Side-chain changes in a minibinder for a nuclear transport factor 2 family protein

The target is a nuclear transport factor 2 family protein from Pseudomonadota: MNNDLRAIEAVTWTYLNGLYEGDVAKLAHAFHPTSALTTAQEDGTIKIVPRDEWLKAVRERPSPKAAGMTRGDHILTIDMVGPTLALVKVKCQMPPRYFTDLLSFLKVESKWQIVQKVFMTEMGT

The starting design is a minibinder of 64 residues: MPNLRYLSDEEIDRILSGASPREKRAYRREYRRRYRRYRRAGAADAGSKLAALYALFKALLFGH

Structure prediction before any mutation:
Amino acid sequence: MNNDLRAIEAVTWTYLNGLYEGDVAKLAHAFHPTSALTTAQEDGTIKIVPRDEWLKAVRERPSPKAAGMTRGDHILTIDMVGPTLALVKVKCQMPPRYFTDLLSFLKVESKWQIVQKVFMTEMGT
Amino acid sequence: MPNLRYLSDEEIDRILSGASPREKRAYRREYRRRYRRYRRAGAADAGSKLAALYALFKALLFGH
Repeated sequence: MNNDLRAIEAVTWTYLNGLYEGDVAKLAHAFHPTSALTTAQEDGTIKIVPRDEWLKAVRERPSPKAAGMTRGDHILTIDMVGPTLALVKVKCQMPPRYFTDLLSFLKVESKWQIVQKVFMTEMGT
Repeated sequence: MPNLRYLSDEEIDRILSGASPREKRAYRREYRRRYRRYRRAGAADAGSKLAALYALFKALLFGH
């Protein structure tokens, strides 16, 4: 139980640090190869970006760190469901964009990984 | 100190043409805030930071 919680937190921070640093290796470690990012766009359509397309985009852009962005990362909840499923809610930011992520985790062969990121974006003032 | 190119509101809007009017306003405000901050600090890398900020704004239209 405690080992699972620590492992989920560690993968979550690997994600958050990888995102800020633009570190594709950290992101590929945290995210299962079949995972995707999903959000609703302003016109009501759903956008889905498979992990490897997202990793390519991260690799090809300057990192938030290189752009001097201020971090605001918080793990809000970790909701564990039995020994192999968890949902993690986080906040992070790349101002003027502020994100809330719902990260779905599965444990497979003793390894916790993110299998889905569903998120929303709020614009700051 | 390297030359620091300042992007006008019109240039930012043109480059972010896929963004909504609300998003464009937020991006212009954030760009100007950082430009003033870097100018006041006299940062030697201000030009490269602003270029990175601009490129990241464009990339973020597709997700984080």

The site consists largely of target loops. The binder's second helix lies against target Pro95, Pro96, Arg97 and Met123, while its third helix covers the stretch from target Arg61 to Met69 and reaches Met94. All structures and binding outcomes here are computational estimates, and none has been measured. Each variant mutates the baseline, meaning the best binder so far, and is compared with it.

Variant 1. A26Y and F57G replace two binder residues that meet target Pro96; Ala26 also touches target Met123, and Phe57 target Met69. With both introduced, predicted affinity falls. The binder cannot be placed reliably, so crowding by tyrosine and the loss of the phenylalanine ring are only possible explanations.

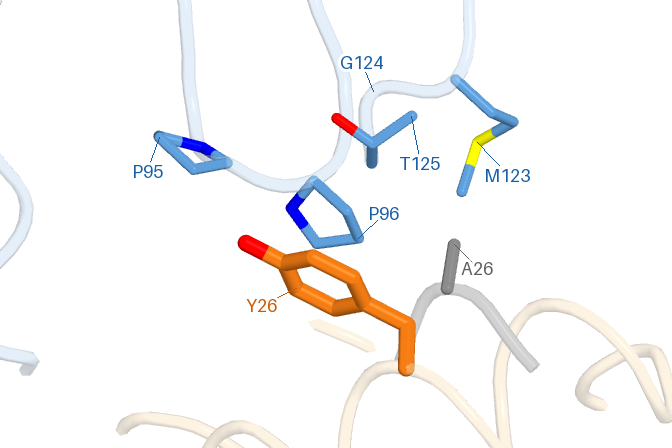
A26Y near target Pro96 and Met123, with the old side chain gray, the new one orange and target residues blue. Only one of the repeated predictions is pictured each time, with dashes for its possible hydrogen bonds; a bond that most other predictions lack is treated as absent in the text.

Variant 2. E30R reverses the charge of a glutamate resting on target Pro95 and Pro96. Calculations indicate that it disfavors complex formation. No dependable arrangement emerges, but arginine may be too long here, or be repelled by target Arg97.

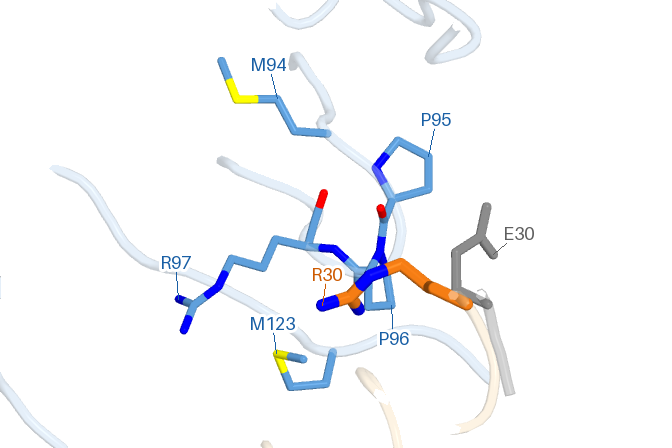
E30R laid onto the earlier design's pose, with target Pro95, Pro96 and Arg97.

Variant 3. Y38F changes a tyrosine that grazes target Ala67 and Gly68, and H64Y changes the terminal histidine, hydrogen-bonded to target Tyr15, Asp101 and Lys117. Against the baseline, the pair likely ties on predicted binding. Binder Tyr64 touches only target Val49, which suggests that the histidine's bonds are dispensable.

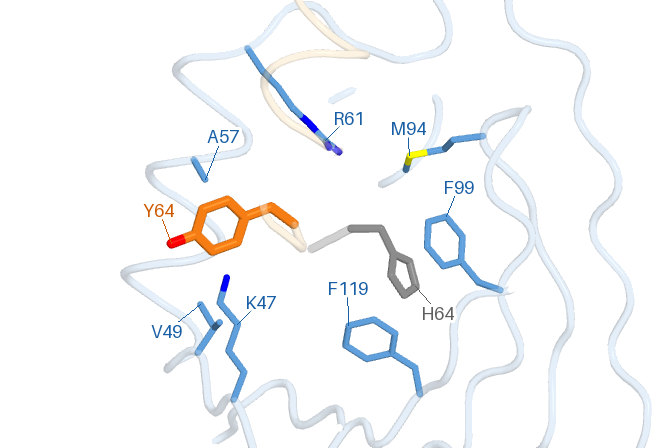
H64Y with target Val49, Met94, Phe99 and Phe119.

Variant 4. R22L replaces an arginine lying against target Met123, and L61Y a leucine that brushes target Lys47 and Arg97. Modelled affinity holds steady. Binder Leu22 finds no lasting partner, Tyr61 stays marginal and Glu23 loses its salt bridge to target Arg97, all apparently at little net cost.

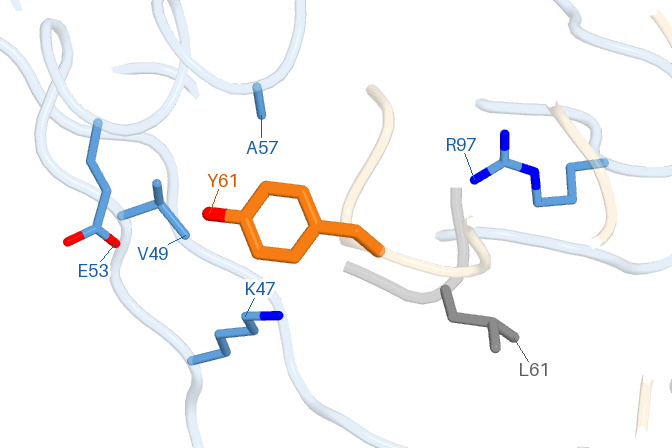
L61Y with target Lys47, Val49 and Arg97.

Variant 5. R34M removes an arginine that hydrogen-bonds to the backbone of target Ala67 and Gly68 and touches Met69, while Y54L alters a residue with no stable target contact. Calculations indicate that the pair strongly favors complex formation, and it becomes the baseline. Binder Met34 only skims the target and Leu54 stays clear, but binder Arg37 now bonds to target Thr70, and binder Tyr38 to the backbone of target Ala67. Removing Arg34 may let these neighbors engage the loop, although neither mutation can be credited alone.

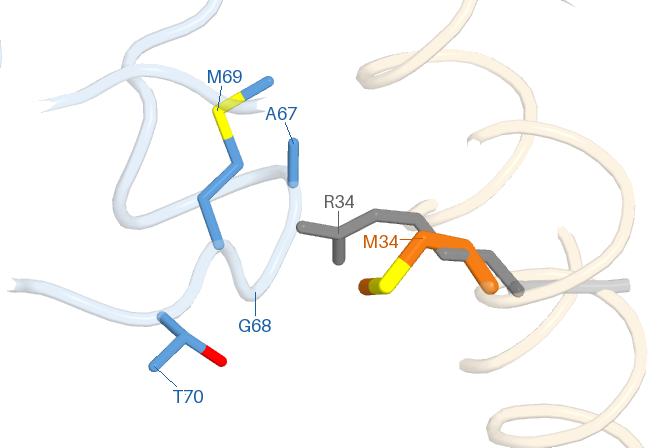
R34M beside target Ala67, Gly68, Met69 and Thr70.

Variant 6. R33K changes a residue without a steady partner, and L56P a leucine nestled among target Arg61, Pro64 and Met69. The pair likely loses to the baseline on computed binding. Neither new residue holds the target, and binder Leu53 and Phe57 lose contacts too. Proline probably both removes a nonpolar contact and distorts the third helix.

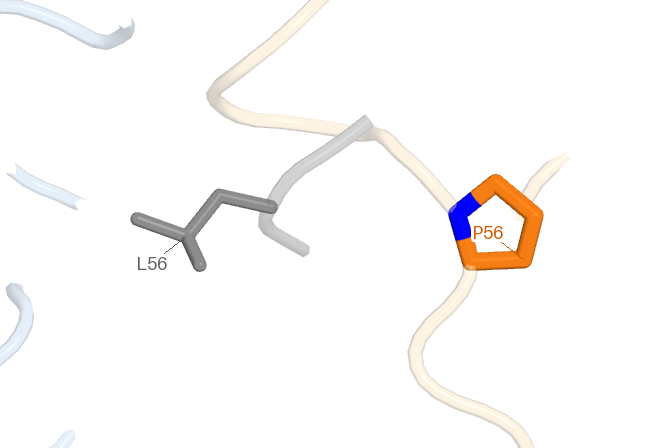
L56P, with the old binder laid onto the new pose and no target residue near enough to draw.

Variant 7. K49S shortens a lysine at the fringe of target Ala66 and Ala67, and A52M enlarges an alanine set against those residues and target Pro62. With these mutations, expected affinity drops. Binder Met52 and Leu53 both lose touch with target Ala67, so methionine may be too bulky for this close approach.

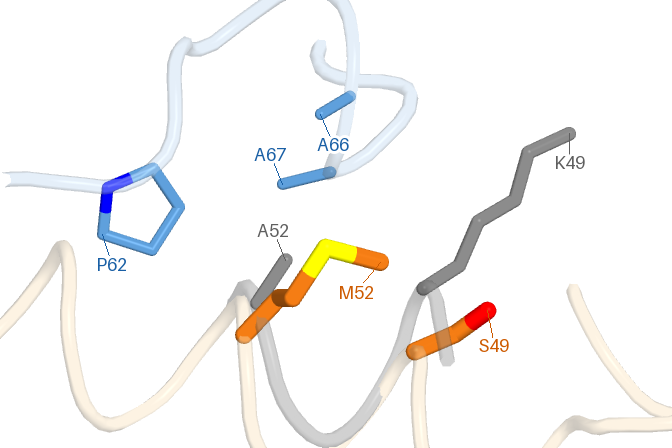
A52M and K49S with target Pro62, Ala66 and Ala67.

Variant 8. M34I replaces the methionine skimming target Ala67 and Gly68, and R37K the arginine bonded to target Thr70. The calculations strongly disfavor this complex. Neither replacement keeps a stable contact. Lysine preserves the charge but plausibly lacks arginine's reach and hydrogen-bonding geometry; the branched isoleucine may also contribute.

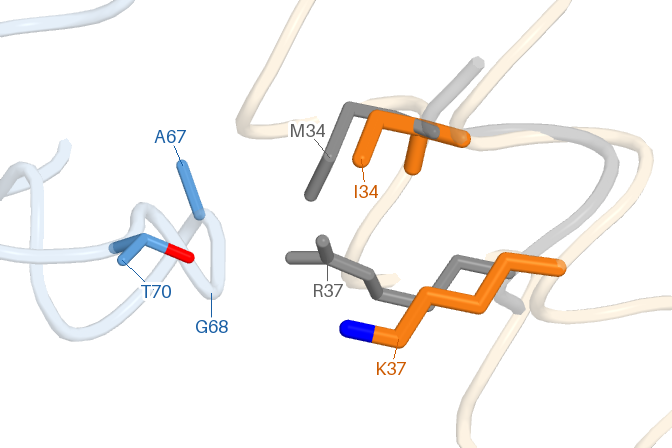
R37K and M34I with target Ala67, Gly68 and Thr70.

Variant 9. A26I and Y27W enlarge two binder residues on target Pro96, of which Tyr27 also hydrogen-bonds to target Arg97. Against the baseline, the pair likely loses heavily on predicted binding. Binder Ile26 retains the alanine's partners, but Trp27 lacks the tyrosine's bond, and Arg37 releases target Thr70. The added bulk may shift the second helix.

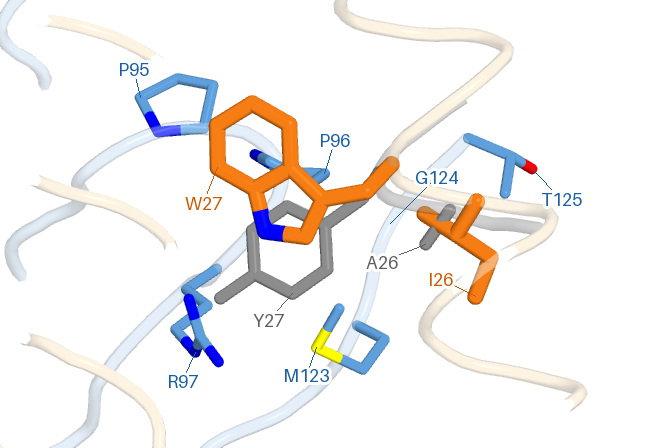
A26I and Y27W with target Pro96, Arg97 and Met123.

Variant 10. E23Q neutralizes a glutamate that pairs with target Arg97 but sits near target Glu42, and A59S modifies an alanine against target Arg61. Predicted affinity stays about level. Binder Gln23 hydrogen-bonds to target Glu42, and binder Ser59 keeps the alanine's contact. Relief of charge repulsion may offset the lost salt bridge.

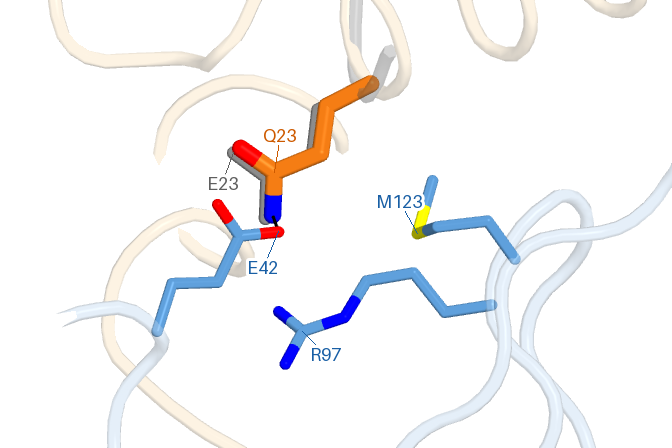
E23Q with target Glu42, Arg97 and Met123.

Variant 11. H64Y alone replaces a histidine that, in this baseline, only grazes target Trp54 and Arg61. Calculations indicate that it is neutral toward complex formation. The tyrosine lies against target Lys47, Val49 and Trp54 and makes a backbone hydrogen bond with Arg61. Contacts at a mobile chain end may be worth little.

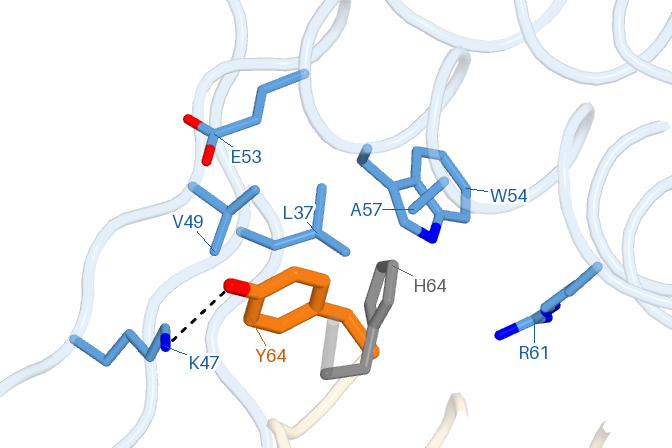
H64Y with target Lys47, Val49, Trp54 and Arg61.

Variant 12. Y38F removes the hydroxyl bonded to the backbone of target Ala67, and H64Y again replaces the lightly engaged histidine. The pair likely wins on modelled binding and is carried forward. Binder Phe38 rests on target Gly68, and binder Tyr64 on target Ala57. Since H64Y alone is neutral, Y38F appears to make the difference, possibly in concert with it. The same pair ties in variant 3, so the benefit seems to depend on the R34M and Y54L background.

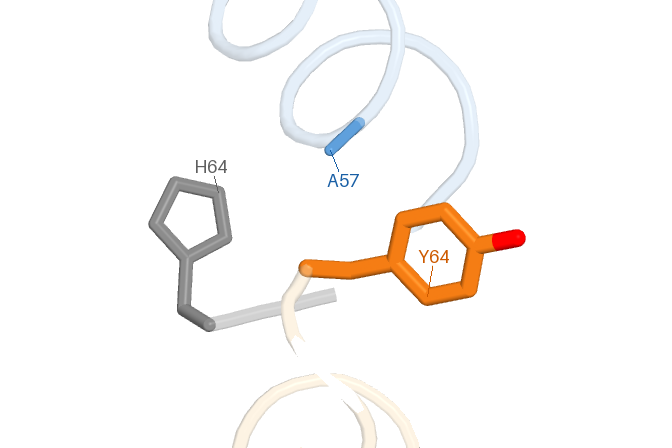
H64Y near target Ala57, with the old binder laid onto the new pose.

Variant 13. E30L puts a nonpolar residue in place of the glutamate on target Pro95 and Pro96. With it introduced, computed affinity falls sharply. The leucine reaches only target Pro95, and binder Phe57 leaves target Met69. Because arginine also fares poorly, this position may need glutamate's shape or negative charge.

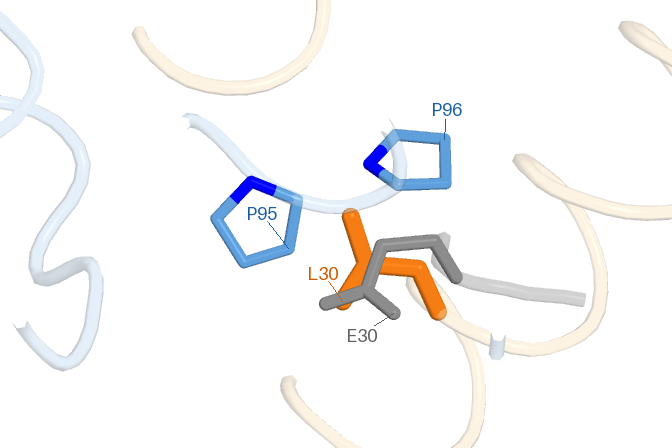
E30L beside target Pro95 and Pro96.

Variant 14. Y64V shrinks the terminal residue, which touches target Ala57 and makes a backbone bond with target Arg61. The change is calculated to be neutral for complex formation, and the baseline keeps tyrosine. Valine settles against target Leu37, Trp54 and Phe119, suggesting that the terminus has several comparable resting places.

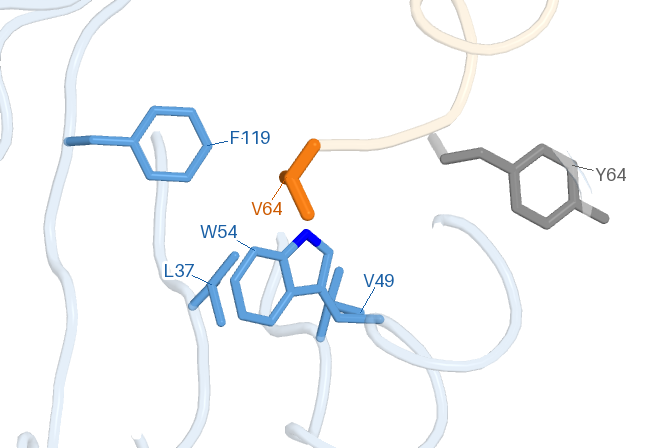
Y64V with target Leu37, Trp54 and Phe119, the old binder laid onto the new pose.

Variant 15. F62R replaces a phenylalanine with no lasting target contact. Against the baseline, it likely wins on predicted binding, and it is kept. Binder Arg62 makes a backbone hydrogen bond with target Lys47 and touches target Ala57, while binder Tyr64 gains a bond to target Glu53. Exchanging an idle ring for a long polar side chain may seat the whole terminus better.

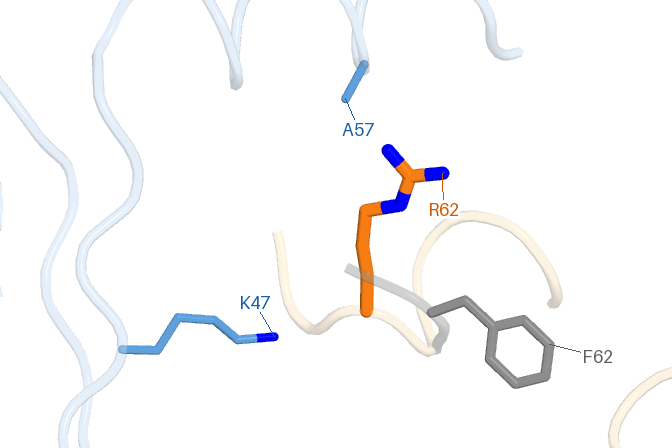
F62R with target Lys47 and Ala57.

Variant 16. F57L trims the residue spanning target Met69 and Pro96, and Y64K replaces a tyrosine now contacting target Lys47, Val49, Glu53, Trp54, Ala57 and Arg61. Expected affinity declines. Binder Leu57 retains only target Pro96, and binder Lys64 hardly reaches the target. Earlier tolerance at position 64 points toward the loss of Phe57, but lysine could share the blame.

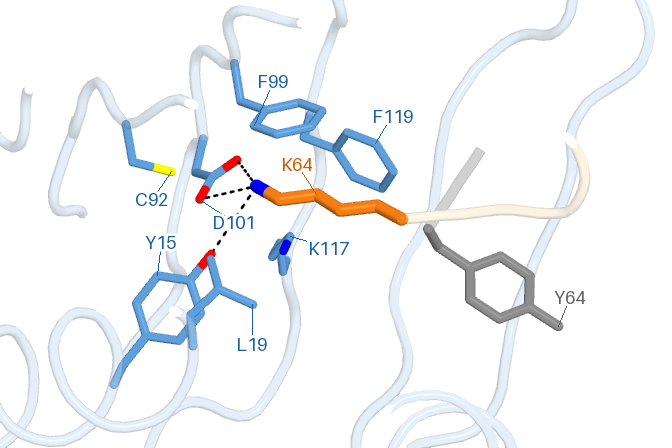
Y64K with target Tyr15, Phe99, Asp101 and Lys117.

Variant 17. L60I rearranges the branching of a leucine against target Met94 and Arg97. Calculations show little effect on complex formation, so leucine stays. Isoleucine preserves both contacts and the backbone bond to target Arg97, and adds target Arg61. Either side chain seems to fill this space.

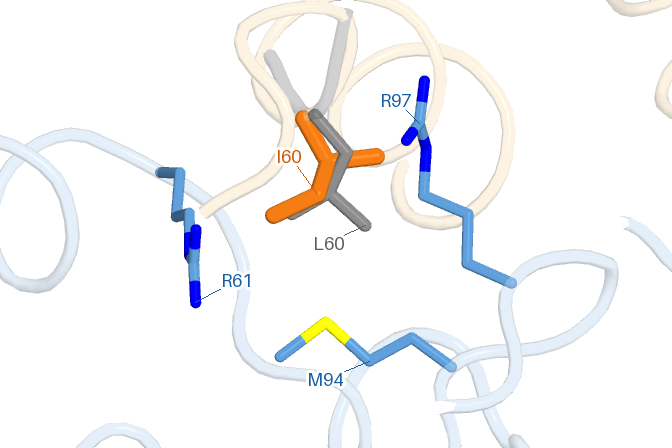
L60I with target Arg61, Met94 and Arg97.

Variant 18. R22Y changes an arginine that brushes target Met123, and E23P the glutamate that lies on it and pairs with target Arg97. The variant likely loses by a wide margin on computed binding. Binder Tyr22 has no stable partner, Pro23 scarcely makes contact, and Ala26 parts from target Met123. Since glutamine is tolerated at position 23, helix disruption by proline is a likelier cause than the lost charge, though tyrosine may contribute.

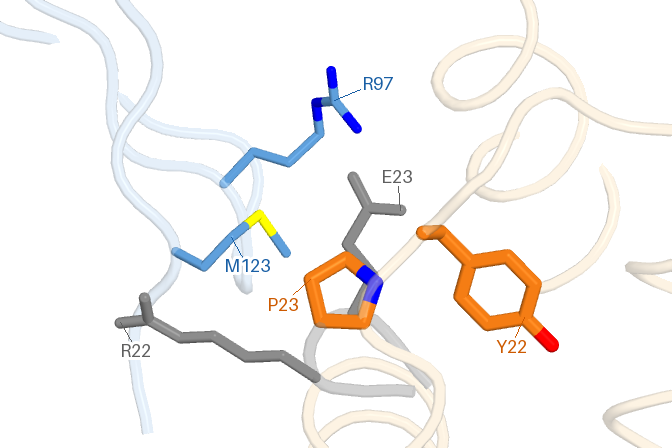
E23P and R22Y with target Arg97 and Met123.

Variant 19. A55V and A59Y enlarge alanines facing target Pro62 and Arg61, respectively. With both introduced, predicted affinity falls steeply. There is no trustworthy model of the complex to explain this, but larger side chains may hold the third helix away from the loop.

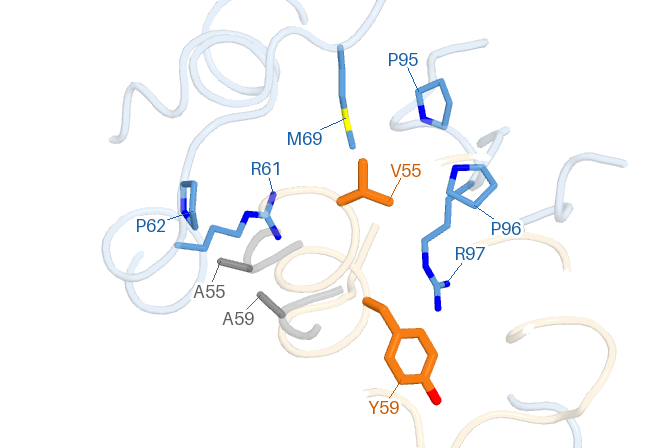
A55V and A59Y laid onto the earlier design's pose, with target Arg61 and Pro62.

The best design is variant 15, which carries R34M, Y38F, Y54L, F62R and H64Y. Its interface is modelled with confidence, and its predicted binding is far better than that of the start.

Final sequence: MPNLRYLSDEEIDRILSGASPREKRAYRREYRRMYRRFRRAGAADAGSKLAALLALFKALLRGY

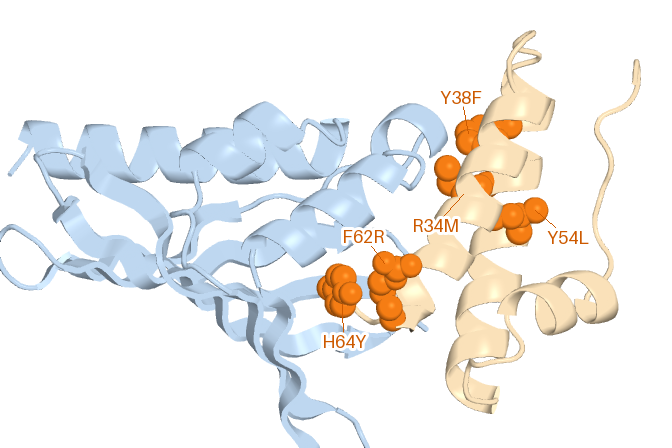
The final complex, with the target pale blue, the binder pale orange and side chains that differ from the start as orange spheres.

For this target, the predictions favor two intact helices fitted closely against its loops. On the binder's second helix, they favor a small Ala26, a hydrogen-bonding Tyr27 and Glu30, which together cover target Pro95 to Arg97 and Met123. Farther along, binder Arg37 supplies hydrogen bonds and Phe38 a nonpolar ring to the target loop around Gly68 and Thr70, in a binder that also carries Met34 and Leu54.

On the third helix, the predictions favor small residues at 52, 55 and 59, nonpolar Leu56 and Phe57 around target Met69, leucine or isoleucine at 60, and arginine at 62. Binder position 64 accepts histidine, tyrosine or valine. The changes to avoid are proline within either helix, added bulk at the close-fitting alanines, arginine or leucine at 30, and the combination of M34I with R37K. Many of these preferences come from paired mutations, so they are less certain for any single residue.